Side-chain replacements in a minibinder against a cupin type-2 domain-containing protein

The target was a bacterial cupin type-2 domain-containing protein.

Target sequence: MMTATIETRRFERPDDRLDMKEHGGIDIVKTAEGSTGMYAVFEPGWTWEADEKPLLGSPDTCPMHHTGYCLSGRLIVRMVESGEETPITKGDFFEIPPGHDAYVAGDERVEMVLFEAAHSHS

Starting binder sequence: SNMTFEEIVERFKALRRELEEVKTKEALKKVKKKAEELVKILIEAQKQSGDPSESNEAYYNFIRVQIRILELEAEQ

Predicted structure:
């Protein structure tokens, strides 16, 4: 059994990027133990429907479960089935269940970090 | 289909590796179709799961396949 170690990653050297052109993008890092970090920048005009849905294979709603922290801006997230809208703004720690869409509100870019802890899949 | 999320993840990783060897538009279309079929299996597995976060790893691996497909299409 290997001794536990601390790993650090920087988003400017990501493992992958979802490029959303003029509407921003998501930089993705993954640790050796399988945790995922994402640094998302969404520009004014960004919507999940236009900018992320095609990259996911065009599902009706976002199927992912998100946990994160908002660094700036205002993202309106809608739970599609209920129609409930929730603003996520600077300082919010959030949890978003599957079944949502979203858009950037206003003229300020949205900046957020999302986290996924490693799942034990051995 | 009775695939586990672990199995789906490994299938997407295999598609990523296959994309590294793609040299033709026809081969790219084949991988793209395989990815589309696999995401349908993932969607169904997610519906049956009691923990919505279990599918995230599989979706991250699908996203990585999509990123590579888009890069290869742009080289066309």
């Amino acid at each position: 059994m290997m001794t536990a170690t601390i790993e650090t990653r920087r988003f400017e050297r990501p493992d992958d990027r979802l490029d959303m052109k003029e509407h921003g993008g998501i930089d993705i890092v993954k640790t050796a133990e399988g945790s995922t970090g994402m640094y998302a920048v969404f520009e004014p005009g960004w919507t999940w429907e236009a900018d992320e849905k095609p990259l996911l294979g065009s599902p009706d709603t976002c199927p992912m479960h998100h946990t994160g922290y908002c660094l700036s801006g205002r993202l309106i997230v809608r739970m599609v089935e209920s129609g409930e809208e929730t603003p996520i703004t600077k300082g919010d720690f959030f949890e978003i269940p599957p079944g949502h869409d979203a858009y950037v509100a206003g003229d300020e870019r949205v900046e957020m970090v999302l986290f996924e802890a490693a799942h034990s899949h051995s | 289909s009775n695939m586990t999320f672990e199995e789906i993840v490994e299938r997407f990783k295999a598609l990523r590796r296959e994309l590294e060897e793609v040299k033709t538009k026809e081969a790219l279309k084949k991988v793209k179709k395989k990815a589309e079929e696999l995401v349908k299996i993932l969607i169904e597995a997610q519906k049956q799961s009691g923990d919505p976060s279990e599918s995230n790893e599989a979706y991250y691996n699908f996203i990585r396949v999509q990123i590579r497909i888009l890069e290869l299409e742009a080289e066309q």

Nothing was measured in the laboratory; all structures and effects on binding are a model's predictions.

The first mutant, E to V at position 57 in the binder's third helix, ranked lower than the starting design. Binder E57 had formed a salt bridge with target K30, whereas valine only grazed target H119. Binder R64 now lay close to K30, suggesting that removing the acid left these positive charges poorly compensated.

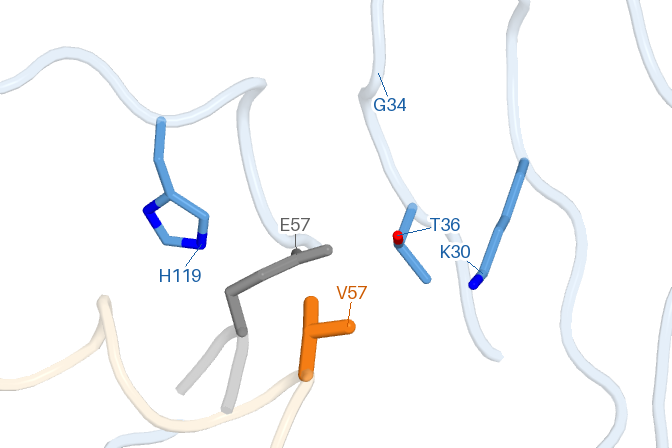
E to V at position 57, with the old side chain in gray, the new one in orange and target K30, G34, T36 and H119 in blue. Here and below, any dashes link polar atoms that lie close in one sampled model; a bond that most other predictions lack is treated as absent in the text.

Replacement of Q with F at position 66, further along that helix, was predicted to weaken binding. The glutamine had only brushed target P54, L55 and G57. The mutant could not be placed reliably on the target, so its contacts offered no explanation.

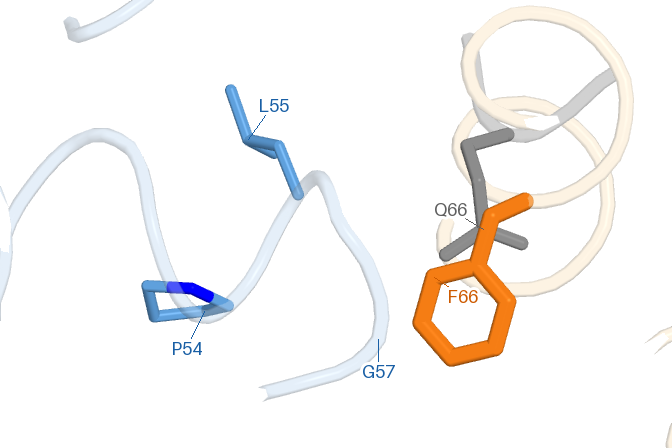
Q to F at position 66, beside target P54, L55 and G57.

A mutant combining E to K at position 57 with Q to D at position 66 came out far behind in the prediction. It reversed the charge facing target K30 and added an acid where the binder had skimmed target P54, L55 and G57. No dependable binding arrangement emerged, and the loss could not be assigned to either replacement.

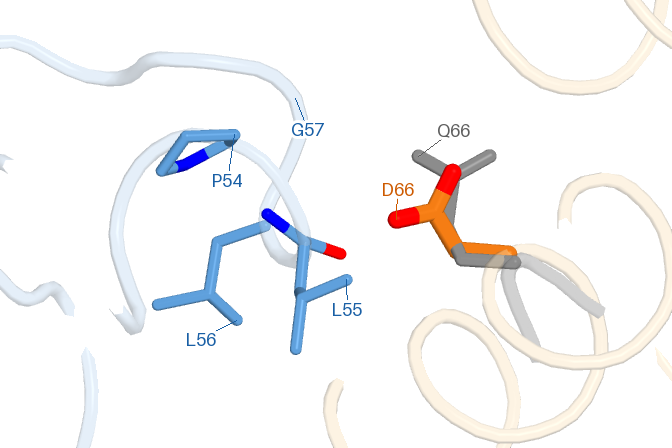
Q to D at position 66, with the mutant laid onto the earlier design's pose near target P54, L55, L56 and G57.

Changing I to T at position 63, in the third helix, left the ranking about the same. Isoleucine had rested against target L18 and L56, while the smaller threonine met L18 and L55. Binder R16 also gained a salt bridge to target D16, which may have offset the reduced hydrophobic surface. The starting design remained the current lead.

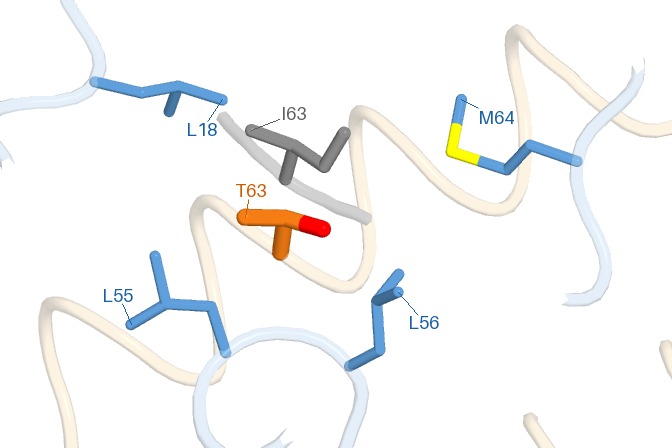
I to T at position 63, among target L18, L55, L56 and M64.

Together, E to S at position 6 and Y to S at position 60 ranked lower. Position 6, in the first helix, had no stable target contact with either residue. In the third helix, Y60 had packed against target M38 and M64, but serine scarcely reached M64 and E116. The binder also lost the E57 salt bridge and the packing of S53 on target H65 and R64 on target D16. Removal of the ring was the likelier cause, although it was not tested alone in this mutant.

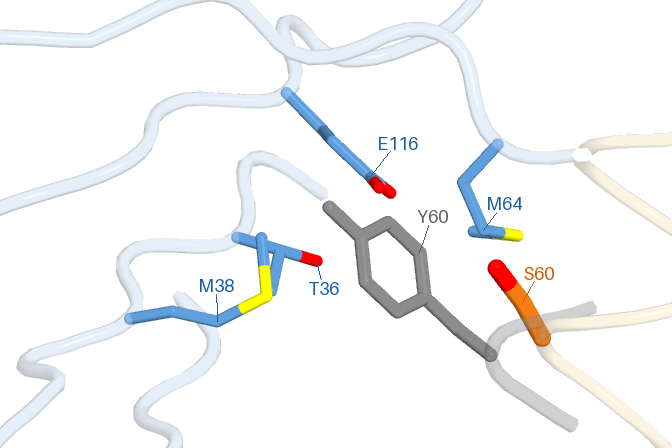
Y to S at position 60, with target T36, M38, M64 and E116.

Weaker binding was predicted for N to D at position 56, early in the third helix. Aspartate kept the hydrogen bond to the target H65 backbone but, lacking the amide's donor group, lost the one to target E116. It instead held a negative charge against that glutamate, a probable source of repulsion. Binder Y60 also shifted from target M38 and M64 toward D16 and K30.

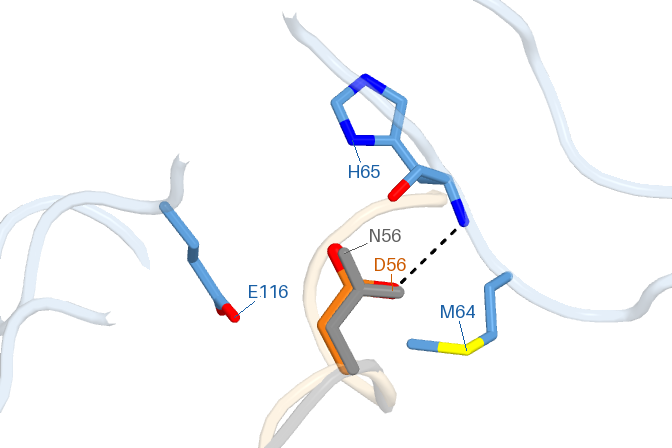
N to D at position 56, next to target M64, H65 and E116.

The mutant with I to Q at position 67, late in the third helix, ranked higher and became the current lead. Isoleucine had made no persistent target contact, whereas glutamine hydrogen-bonded to the backbone of target D19. A polar amide apparently suited the available backbone of this strand. A salt bridge between binder R16 and target D16 appeared as well.

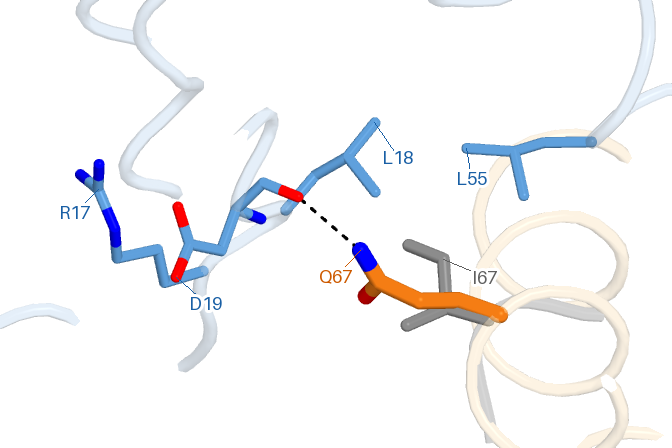
I to Q at position 67, with the old binder laid onto the new pose near target R17, L18, D19 and L55.

Replacement of F with H at position 62, in the third helix, was predicted to weaken binding greatly. Phenylalanine had lain against target L56 and G57, where a helix gives way to a loop. Histidine still touched L56 and added a hydrogen bond to its backbone, but no longer covered G57. This patch seemed to favor a broad nonpolar ring over an extra polar bond.

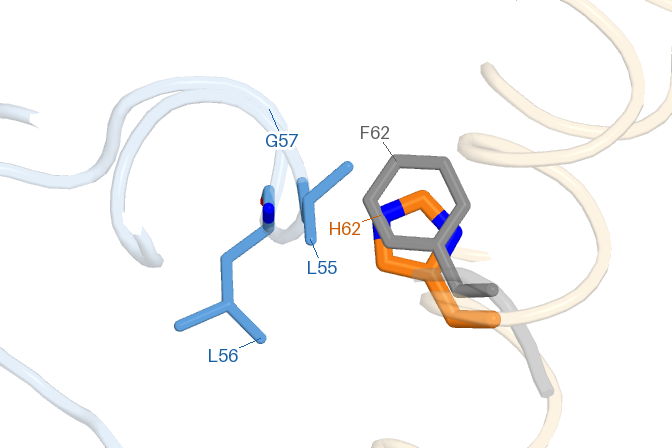
F to H at position 62, beside target L55, L56 and G57.

With Y to V at position 60, the binder came out behind the current lead in the prediction. Tyrosine's packing on target M38 and M64 gave way to glancing contacts with L18, I28, M38 and M64. Valine matched the hydrophobic character of this surface but was probably too short to fill the space.

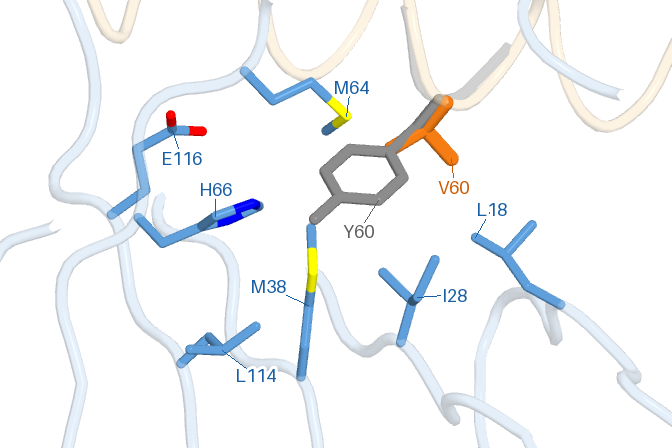
Y to V at position 60, with target residues including L18, I28, M38 and M64.

The pairing of Y to Q at position 59 with I to M at position 63 ranked far lower. Binder Y59, in the third helix, had covered target L56, P63 and M64, while I63 had sat against target L18, L55 and L56. Both replacements altered the hydrophobic center of the interface, but the modelled complex was too uncertain to show which mattered.

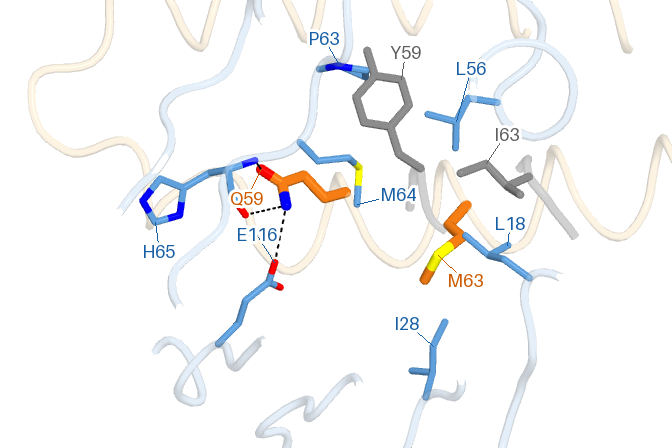
Y to Q at position 59 and I to M at position 63, with target residues including L18, L56, P63 and M64.

A mutant carrying R to I at position 16 and E to Q at position 54 was predicted to weaken binding sharply. Isoleucine in the first helix abolished the salt bridge from binder R16 to target D16 and made no lasting contact in its place. Position 54 only skimmed target H119 before, and H119 and H121 afterward. The lost bridge was the more plausible cause, though neither replacement was isolated.

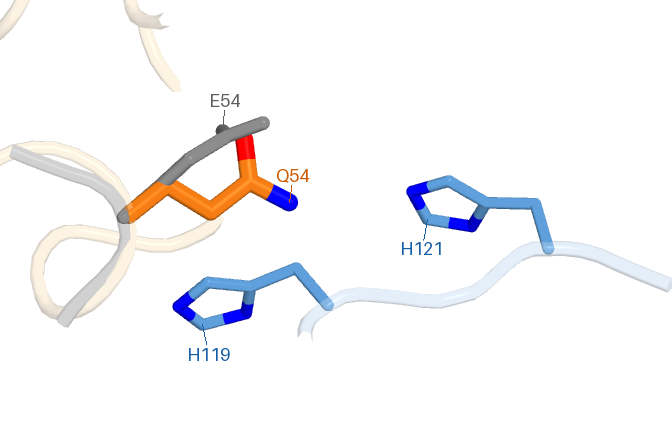
E to Q at position 54, near target H119 and H121.

On its own, I to M at position 63 came out ahead in the prediction and joined Q67 in the current lead. Methionine kept the contacts with target L18, L55 and L56 and extended to E52, while binder Y60 gained packing on target I28 and binder Q67 on target L55. The longer, flexible chain probably fitted the leucine cluster better. This pointed to glutamine at position 59, alone or in combination, as the liability in the earlier pairing.

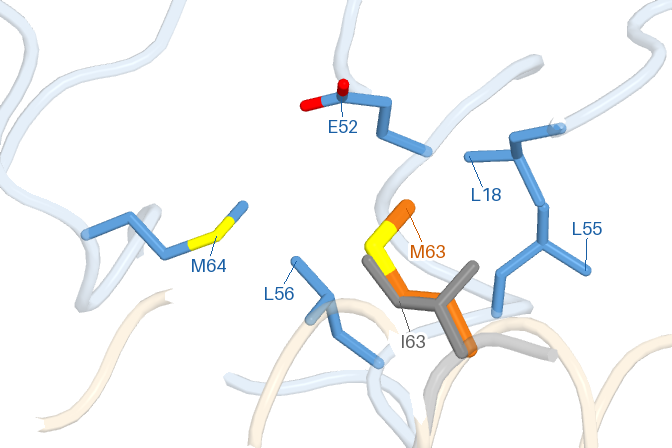
I to M at position 63, among target L18, E52, L55, L56 and M64.

Changing E to S at position 54, near the start of the third helix, made little difference to predicted binding and was not retained. Only a faint contact with target H119 disappeared. The acid thus seemed dispensable, supporting the view that loss of binder R16 had driven the earlier decline.

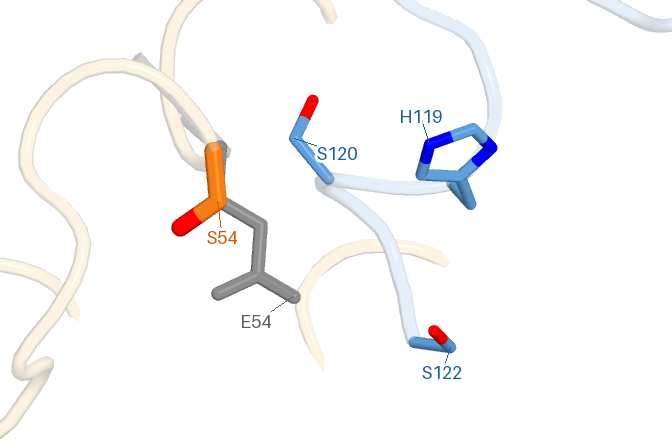
E to S at position 54, near target H119, S120 and S122.

The combination of Y to I at position 60 and R to L at position 64 was predicted to strengthen binding, and both replacements were carried forward. Isoleucine preserved packing on target M38 and M64, though not on I28. Leucine gave up arginine's salt bridge to target D16 and hydrogen bond to the R17 backbone, and lay against D16 and L18. Binder M63 traded target E52 for M64, while binder Q67 left target L55 for L18 and bonded to the R17 backbone. The compact side chains may have let the helix settle more snugly, but neither could be credited separately.

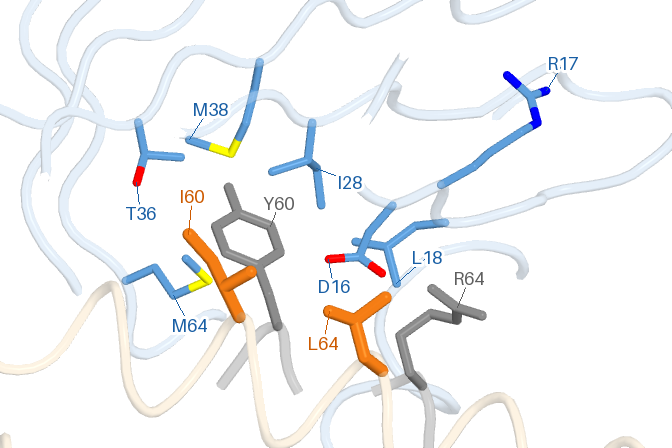
Y to I at position 60 and R to L at position 64, with target D16, R17, L18, I28, M38 and M64.

A mutant with E to D at position 57 and Y to F at position 59 ranked about level with the current lead, which was kept. Aspartate maintained the salt bridge to target K30, and phenylalanine stayed on target P63 and M64 while losing L56. Conserving the charge and the ring appeared sufficient, with little need for the tyrosine hydroxyl.

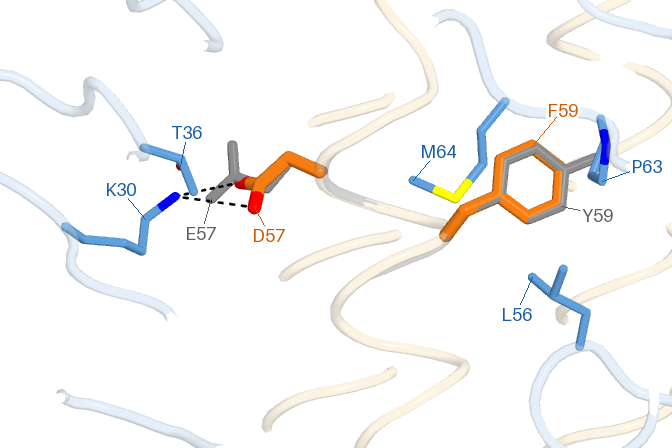
E to D at position 57 and Y to F at position 59, with target K30, T36, L56, P63 and M64.

The prediction put L to Q at position 64 behind the current lead. Glutamine hydrogen-bonded to target D16 but lost leucine's contact with target L18, and binder M63 moved from target M64 back to E52. The new polar bond apparently did not repay the lost hydrophobic packing.

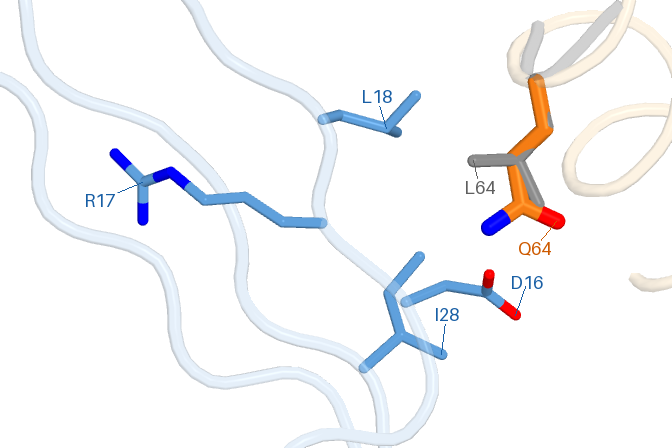
L to Q at position 64, beside target D16, R17, L18 and I28.

As a single replacement, E to K at position 57 left predicted binding essentially unchanged and was not adopted. The salt bridge to target K30 gave way to hydrogen bonds with the backbones of target G34 and A117, and binder N56 gained packing on target H65. These contacts may have compensated, and the acid may have mattered less once binder R64 was gone. Because the background had changed, the result did not establish aspartate at position 66 as the cause of the earlier double mutant's decline.

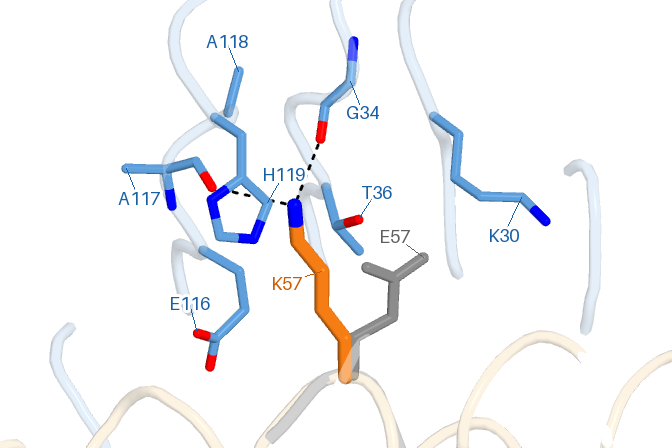
E to K at position 57, with target residues including K30, G34 and A117.

The replacement M to L at position 63 ranked lower. Leucine still met target L18, L55 and L56 but fell short of M64. Binder Y59 also lost target L56, binder I60 lost target M64, and binder Q66 lost a hydrogen bond that it made to the target P54 backbone in the current lead. The shorter, branched chain seemed to disturb the seating of its neighbors.

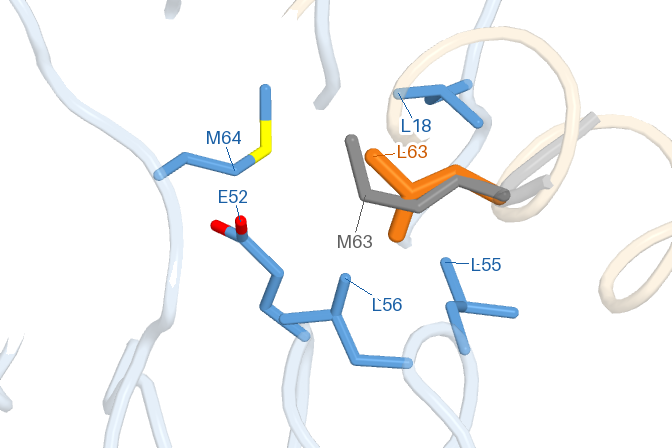
M to L at position 63, among target L18, E52, L55, L56 and M64.

With L to Y at position 64, the mutant came out roughly even in the prediction, and leucine was retained. Tyrosine kept the packing on target D16 and L18 and also reached I28. The site appeared to accept a larger ring without rewarding the added contact.

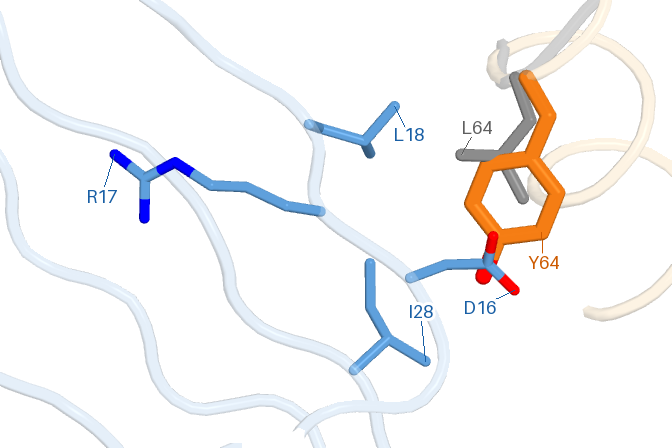
L to Y at position 64, beside target D16, R17, L18 and I28.

The best design overall carried Y to I at position 60, I to M at position 63, R to L at position 64 and I to Q at position 67. It ranked far higher than the starting design, and its interface was predicted with confidence.

Final binder sequence: SNMTFEEIVERFKALRRELEEVKTKEALKKVKKKAEELVKILIEAQKQSGDPSESNEAYINFMLVQQRILELEAEQ

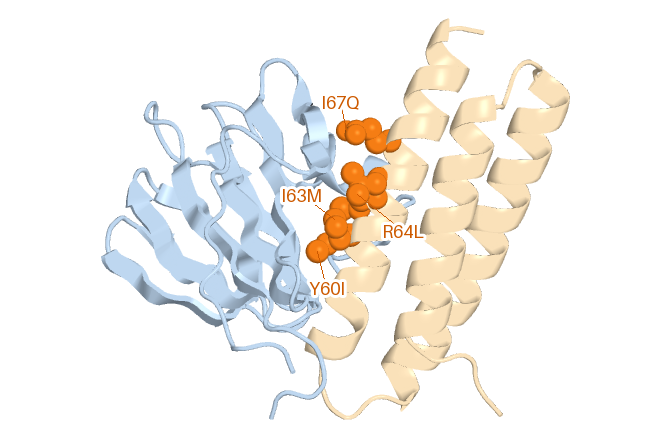
The whole final complex, with the target in pale blue, the binder in pale orange and the side chains that differ from the start as orange spheres.

Overall, the predictions favored a hydrophobic face on the binder's third helix, set against target L18, M38, L55, L56, P63 and M64. That face did best with an aromatic ring at position 59, phenylalanine at 62, methionine at 63, and isoleucine at 60 paired with leucine or tyrosine at 64. Around it, the favored polar contacts ran from binder N56 to target E116 and the H65 backbone, from binder Q66 and Q67 to the target backbone, and from binder R16 to target D16. Binder position 54 tolerated serine, and position 57 accepted either charge in the final background, although valine had ranked lower at the start. The predictions argued against small residues at binder position 60, an acid at 56, histidine at 62, leucine in place of methionine at 63, glutamine at 64 and phenylalanine at 66. On the less direct evidence of paired replacements, they also disfavored losing the ring at 59 or the arginine at 16.